# A nanobody against an HTH hxlR-type domain, mutation by mutation

We begin with a 125-residue nanobody that sits, in the model, with its CDR2 and CDR3 loops against our target, an HTH hxlR-type domain-containing protein.

Here is the starting design: DVQLVESGGGLVQPGGSLRLSCAASGFTSSLDVMGWFRQAPGKEREFIGAISLAYDYPYYAVSEKGRFTISRDNSKNTLYLQMNSLRPEDTAVYYCAAFKKGVKYLITPSSYDYWGQGTLVTVSS

And here is the target: MDPCPVSRTAGVISGKWTILLVRDLAEGRSRFCELERSLAGISPRTLSLRLRALEEEGIVERQTFPEVPPRVEYALTSKGLDLLPIIEDMRAYGLRWLGDADDCMPADVPDAAAVAG

Numbering runs sequentially along each chain, without an antibody scheme. From CDR2, the binder's S52, Y55 and Y57 lie along a target helix bearing L81, D82, L84 and P85, while its Y59 meets the target's A26 and L76. CDR3 gathers around the neighbouring target stretch, L76 to K79, and reaches across to E61 on a strand.

Every structure we discuss, and every rise, fall or lack of change in binding, is a computed estimate rather than a measurement. Each trial is compared with the best design so far, which we call the reference.

## Trial 1: F99M

In CDR3, the binder's F99 rests against the target's S78, and we change it to methionine. Computed binding stays about the same. M99 only grazes S78, which suggests that the ring's contact contributes little. The starting design remains our reference.

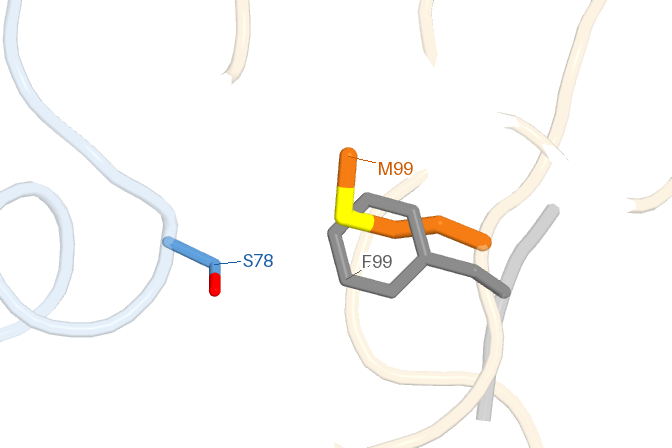
F99M beside the target's S78, with the old side chain in gray, the new one in orange and the target in blue. Only one of the repeated predictions is pictured each time, with dashes for its possible hydrogen bonds; the discussion ignores those that don't recur across predictions.

## Trial 2: L106F

The binder's L106, also in CDR3, nestles among the target's L76, T77, S78 and L81. With phenylalanine there, computed binding goes down. The model cannot place the ring with confidence, so we can only infer that this niche suits leucine's size and shape better. We keep L106.

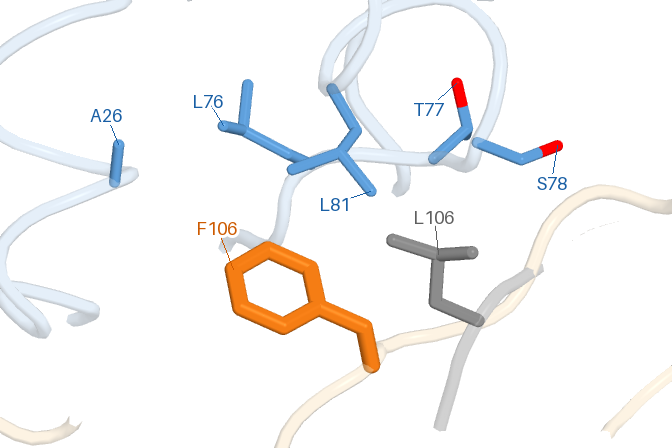
L106F with the target's A26, L76, T77, S78 and L81.

## Trial 3: Y57I

Over in CDR2, Y57 lies against L84 and P85 of the target helix. Replacing it with isoleucine leaves computed binding essentially unchanged. I57 touches the same residues, so a branched hydrocarbon can apparently stand in for tyrosine on this nonpolar patch. The reference keeps Y57.

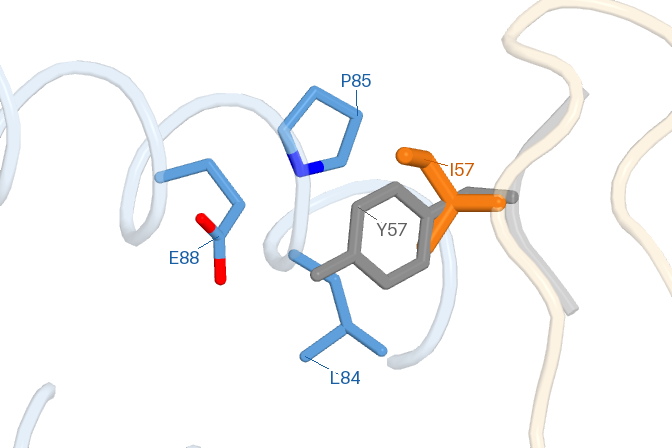
Y57I with the target's L84, P85 and E88.

## Trial 4: Y55N + Y57F

Now two CDR2 mutations come together. Y55, which touches the target's D82 and P85, becomes asparagine, and Y57, on the target's L84 and P85, becomes phenylalanine. Computed binding goes up, and this is our new reference.

N55 hydrogen-bonds to D82 while still touching P85, and F57 contacts E88 as well as L84 and P85. An amide suits a carboxylate, and a plain ring suits nonpolar neighbours, but this trial alone cannot divide the credit.

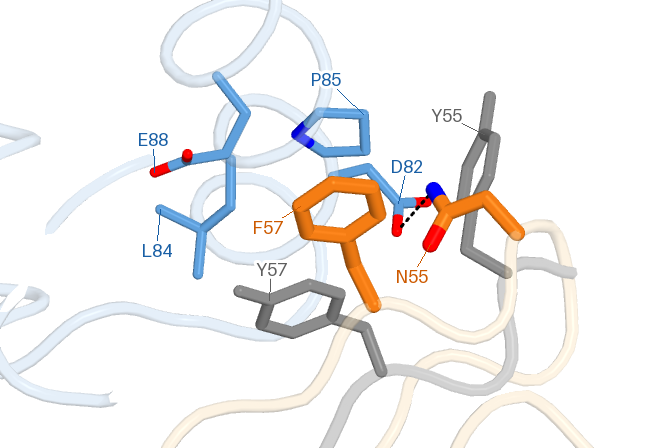
Y55N + Y57F with the target's D82, L84, P85 and E88.

## Trial 5: K104G

K104 in CDR3 hydrogen-bonds through its backbone to the target's S78. Glycine removes the side chain altogether, and computed binding holds steady. G104 makes the same backbone bonds, so the main chain probably does the work here. We stay with K104.

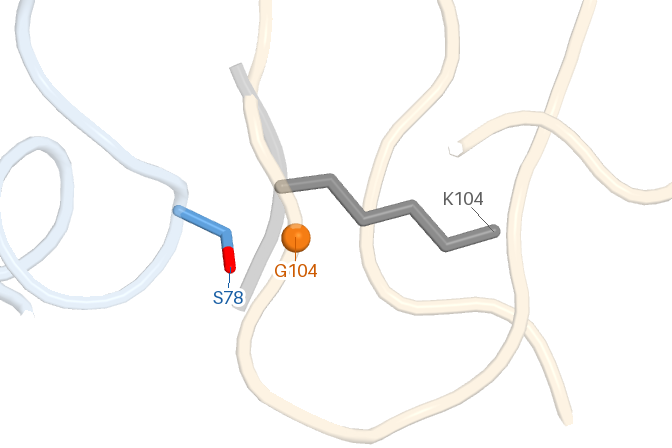
K104G beside the target's S78.

## Trial 6: D56G

The binder's D56, in CDR2, has no lasting contact with the target. When it becomes glycine, computed binding goes up, and we carry G56 forward.

Glycine has no lasting contact either, so the contacts don't explain this. It may let the loop bend more comfortably, or it may help to shed a negative charge near an acidic helix.

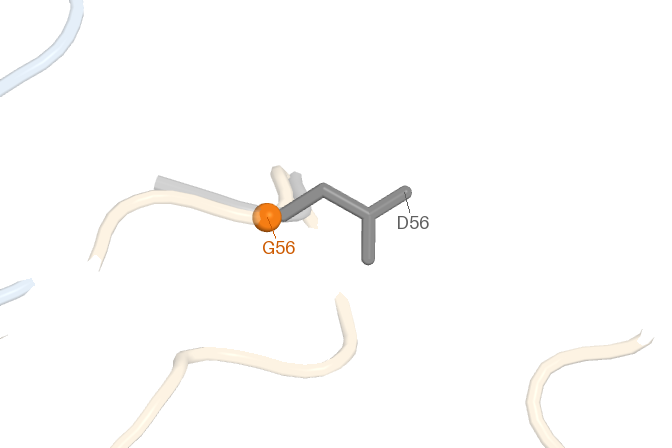
D56G, with no target residue close enough to be drawn.

## Trial 7: I107R

I107 in CDR3 leans on the target's strand residues Q63 and A75, and we swap it for arginine. There is no real change in computed binding. R107 hydrogen-bonds to Q63, touches A75 and forms a salt bridge with the target's E73. At an exposed site, such bonds may merely replace those made with water. I107 stays.

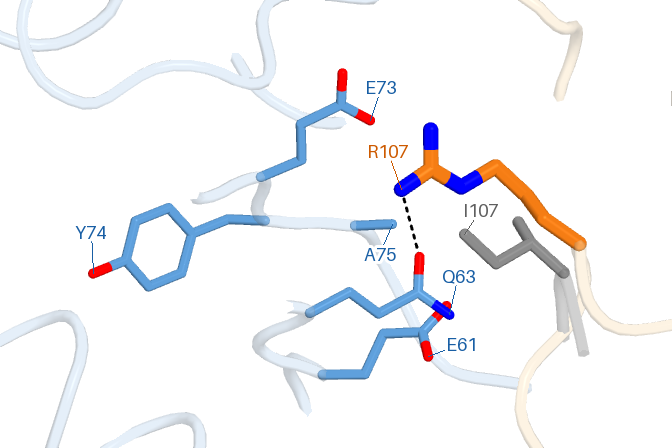
I107R with the target's E61, Q63, E73, Y74 and A75.

## Trial 8: N55Y

The binder's N55, hydrogen-bonded to the target's D82 and touching P85, returns to tyrosine. Computed binding goes down, so we keep N55.

Y55 touches both residues but lacks the hydrogen bond. Elsewhere, the binder's framework K65 loses its bond to the backbone of the target's E27. With position 55 isolated, we see that asparagine matters, plausibly through its bond to D82.

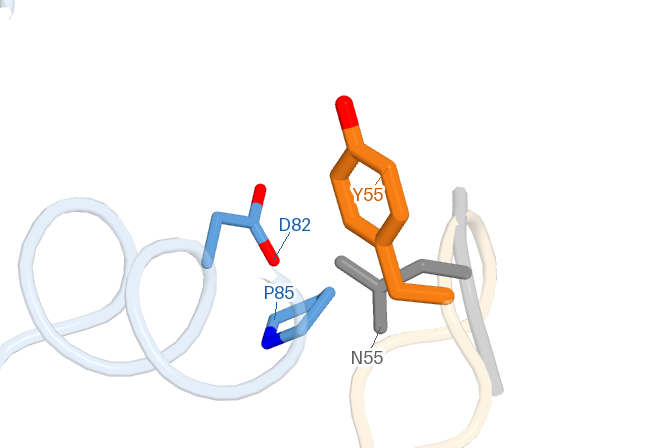
N55Y with the target's D82 and P85.

## Trial 9: N55Y + F57Y

Here we restore tyrosine both at N55, which meets the target's D82 and P85, and at F57, which meets its L84, P85 and E88. Down goes computed binding, and the reference stands.

Y55 again touches D82 and P85 without a hydrogen bond, while Y57 contacts L84 and E88 but misses P85. The N55 and F57 pair evidently keeps its advantage with glycine between them.

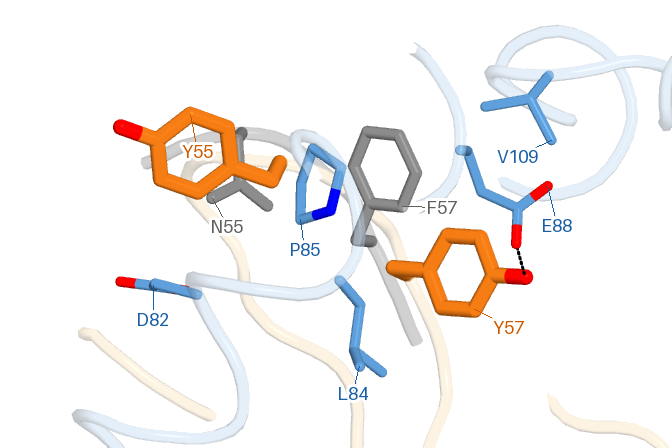
N55Y + F57Y with the target's D82, L84, P85, E88 and V109.

## Trial 10: F57Y

This mutation simply adds a hydroxyl to the binder's F57, on the target's L84, P85 and E88. Computed binding goes down, so F57 matters in its own right, and we retain it.

Y57 touches the same residues, so the contacts offer no explanation. Perhaps the hydroxyl gives up some water without finding a partner in return.

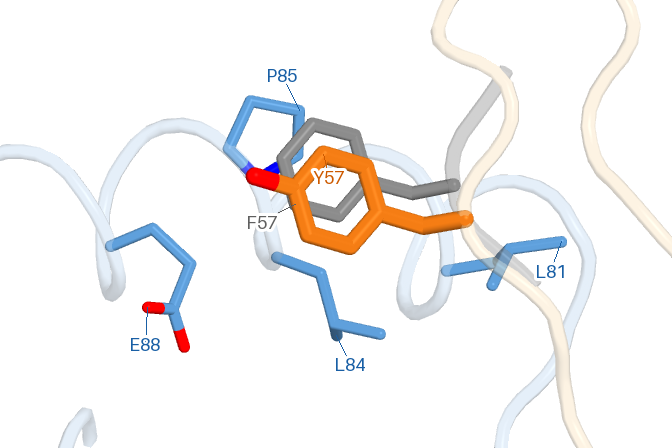
F57Y with the target's L81, L84, P85 and E88.

## Trial 11: Y105S

Back in CDR3, Y105 lies against the target's E61 and T77. We shrink it to serine, and computed binding goes up. S105 joins the reference.

Serine gives up the T77 contact and hydrogen-bonds to E61. The likely lesson is that this glutamate is better served by a small hydrogen-bond donor than by a bulky ring.

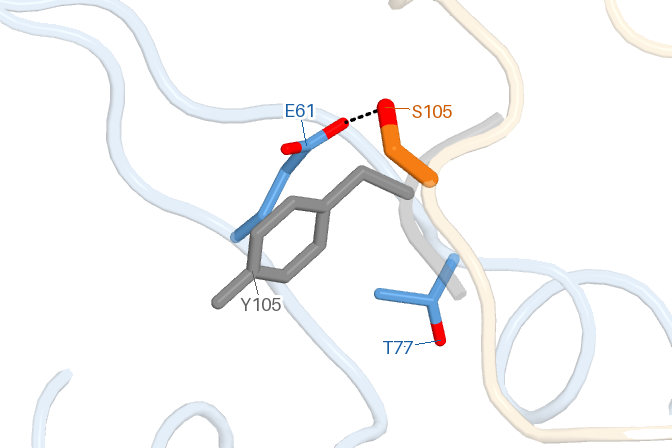
Y105S with the target's E61 and T77.

## Trial 12: F57L

The binder's F57 spans the target's L84, P85 and E88. Putting leucine in its place sends computed binding down, so F57 stays.

L57 holds L84 and P85 but no longer reaches E88. That cannot be the whole story, since tyrosine can reach E88 and still trails phenylalanine. The position seems to favor a ring's reach together with a nonpolar tip.

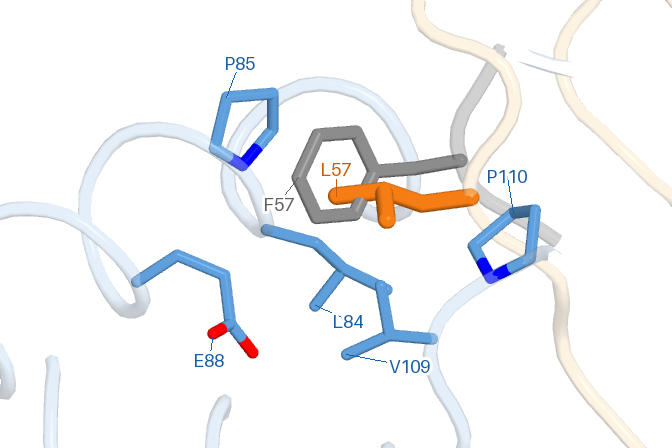
F57L with the target's L84, P85, E88, V109 and P110.

## Trial 13: Y59W

In the reference, Y59 of CDR2 contacts the target's A26, A75 and L76 and hydrogen-bonds to the L76 backbone. With tryptophan, computed binding is about level.

W59 keeps those neighbours but bonds to the backbone of the target's L25 instead, and the binder's F57 picks up the target's P110. This looks like an even trade, and we keep Y59.

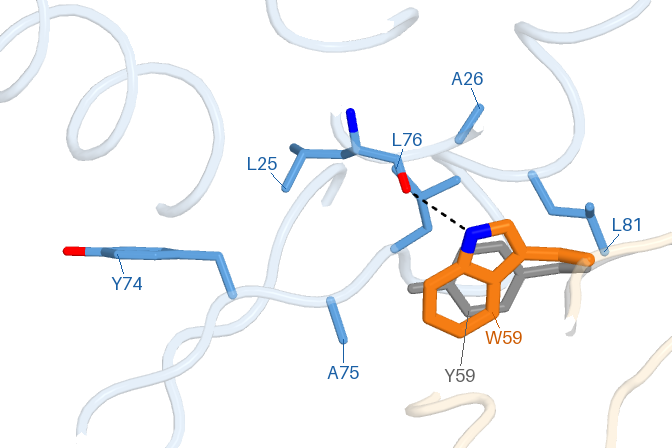
Y59W with the target's L25, A26, Y74, A75, L76 and L81.

## Trial 14: I107T

The binder's I107, now touching the target's E61 as well as Q63 and A75, becomes threonine. Computed binding hardly moves. T107 exchanges that packing for a hydrogen bond to Q63, and the loss and gain presumably cancel. The reference is unchanged.

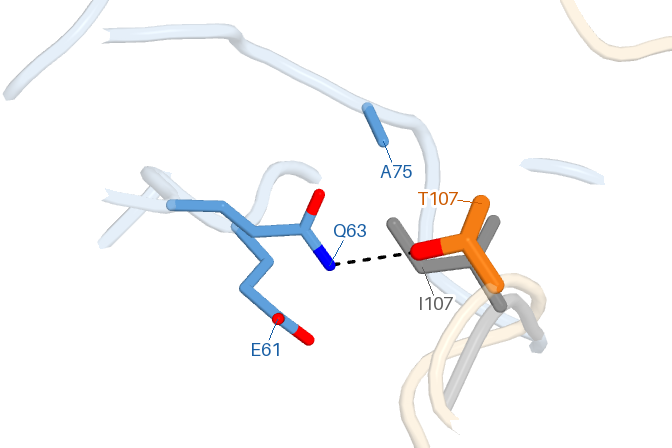
I107T with the target's E61, Q63 and A75.

## Trial 15: S105W

S105 in CDR3 hydrogen-bonds to the target's E61, and we replace it with tryptophan. Computed binding goes down sharply. W105 presses against E61 without the hydrogen bond. As with tyrosine, a large ring probably crowds the carboxylate or screens it from water. We keep S105.

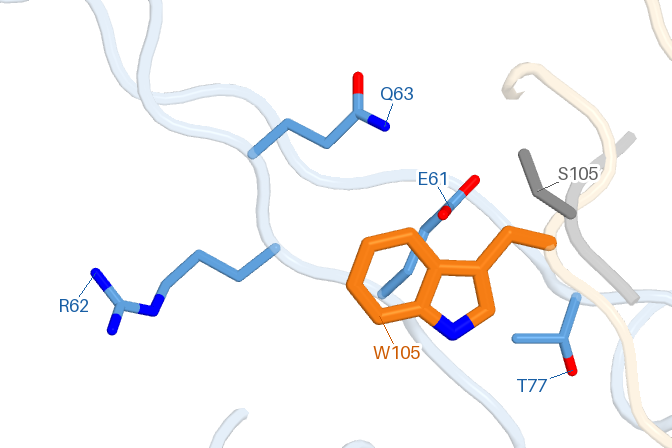
S105W with the target's E61, R62, Q63 and T77.

## Trial 16: I107Q

Glutamine now takes the place of the binder's I107, which sits on the target's E61, Q63 and A75. Computed binding comes out much the same, and I107 remains.

Q107 hydrogen-bonds to Q63, while the binder's L106 loses touch with the target's L76. Arginine, threonine and glutamine all find Q63 without a gain, so that bond seems worth little more than the packing it replaces.

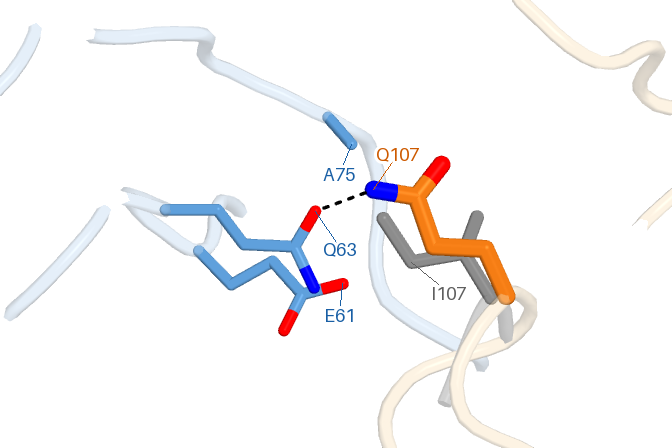
I107Q with the target's E61, Q63 and A75.

## Trial 17: V103Q

V103 in CDR3 touches the target's G58 and K79. Changing it to glutamine has no appreciable effect on computed binding. Q103 keeps both contacts, and the binder's K65 comes to rest against the target's E27. There appears to be room for a longer, polar side chain, but no reward. V103 stays.

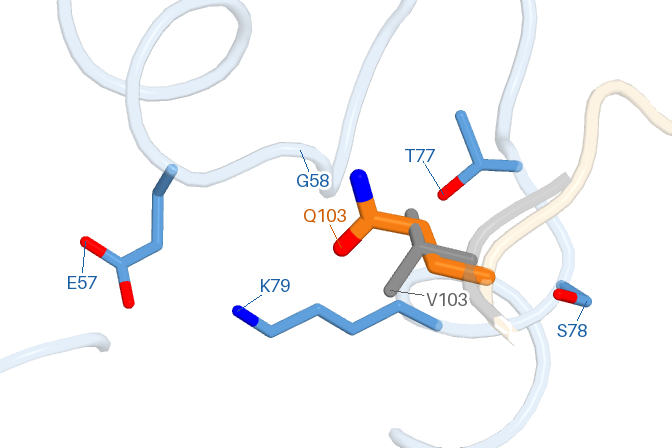
V103Q with the target's E57, G58, T77, S78 and K79.

## Trial 18: S52Q

S52 in CDR2 touches the target's L81 and hydrogen-bonds to D82. When we lengthen it to glutamine, computed binding goes down, so we keep serine.

Q52 contacts L81 and D82 and hydrogen-bonds to the target's backbone at S78 and D82. The binder's Y59 also gains L81, and its D32 no longer sits close to the like-charged D82. These changes sound helpful and don't explain the drop. Glutamine may simply be strained in a space that suits serine.

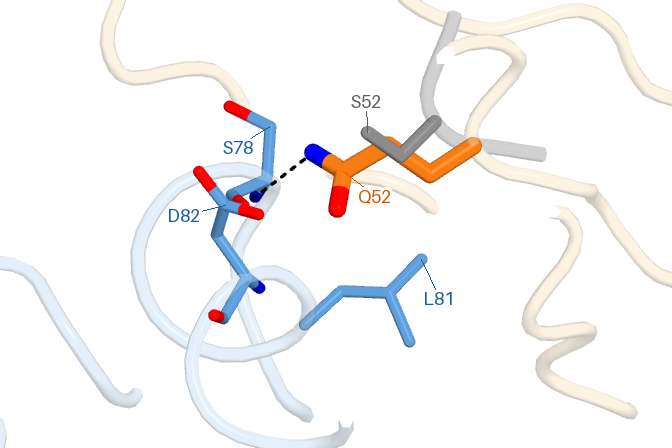
S52Q with the target's S78, L81 and D82.

## Where we arrive

Our best design carries Y55N + D56G + Y57F + Y105S. Its computed binding is far above that of the start, and the predicted interface is moderately confident.

Here is its sequence: DVQLVESGGGLVQPGGSLRLSCAASGFTSSLDVMGWFRQAPGKEREFIGAISLANGFPYYAVSEKGRFTISRDNSKNTLYLQMNSLRPEDTAVYYCAAFKKGVKSLITPSSYDYWGQGTLVTVSS

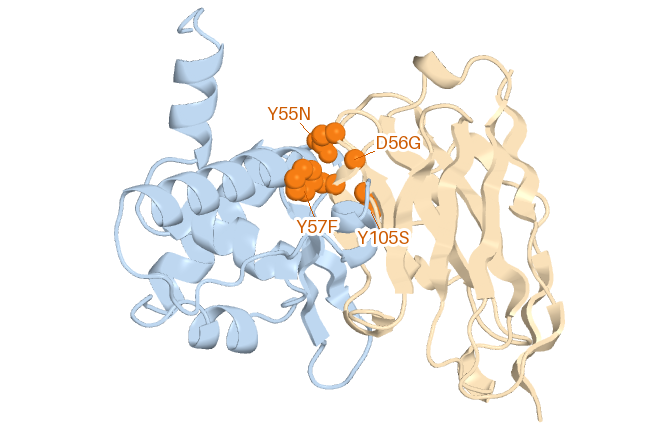
The whole final complex, with the target in pale blue, the binder in pale orange and the side chains that differ from the start as orange spheres.

## What this target wants from a binder

Along the target helix, the predictions favor compact hydrogen-bond donors facing D82, namely serine at binder position 52 and asparagine at 55. At binder position 57 they favor phenylalanine, lying across the target's L84, P85 and E88. Glycine beats aspartate at position 56 despite making no steady contact, and position 59 accepts either tyrosine or tryptophan against the target's A26, A75 and L76.

In CDR3, they favor a small donor, serine, at 105 for the target's E61, and leucine at 106 for the niche between the target's L76 and L81. The binder's backbone at 102 and 104 holds the target's S78. Binder positions 99, 103, 104 and 107 tolerate the substitutions we see here, and even a new salt bridge from 107 brings no predicted gain.

What the predictions discourage in the binder is bulk facing the target's acids: tryptophan at 105 above all, but also tyrosine at 105 or 55 and glutamine at 52. They also disfavor phenylalanine at 106, and tyrosine or leucine in place of F57. On this surface, they favor small polar side chains beside E61 and D82, and well-fitted nonpolar ones on the hydrophobic patches.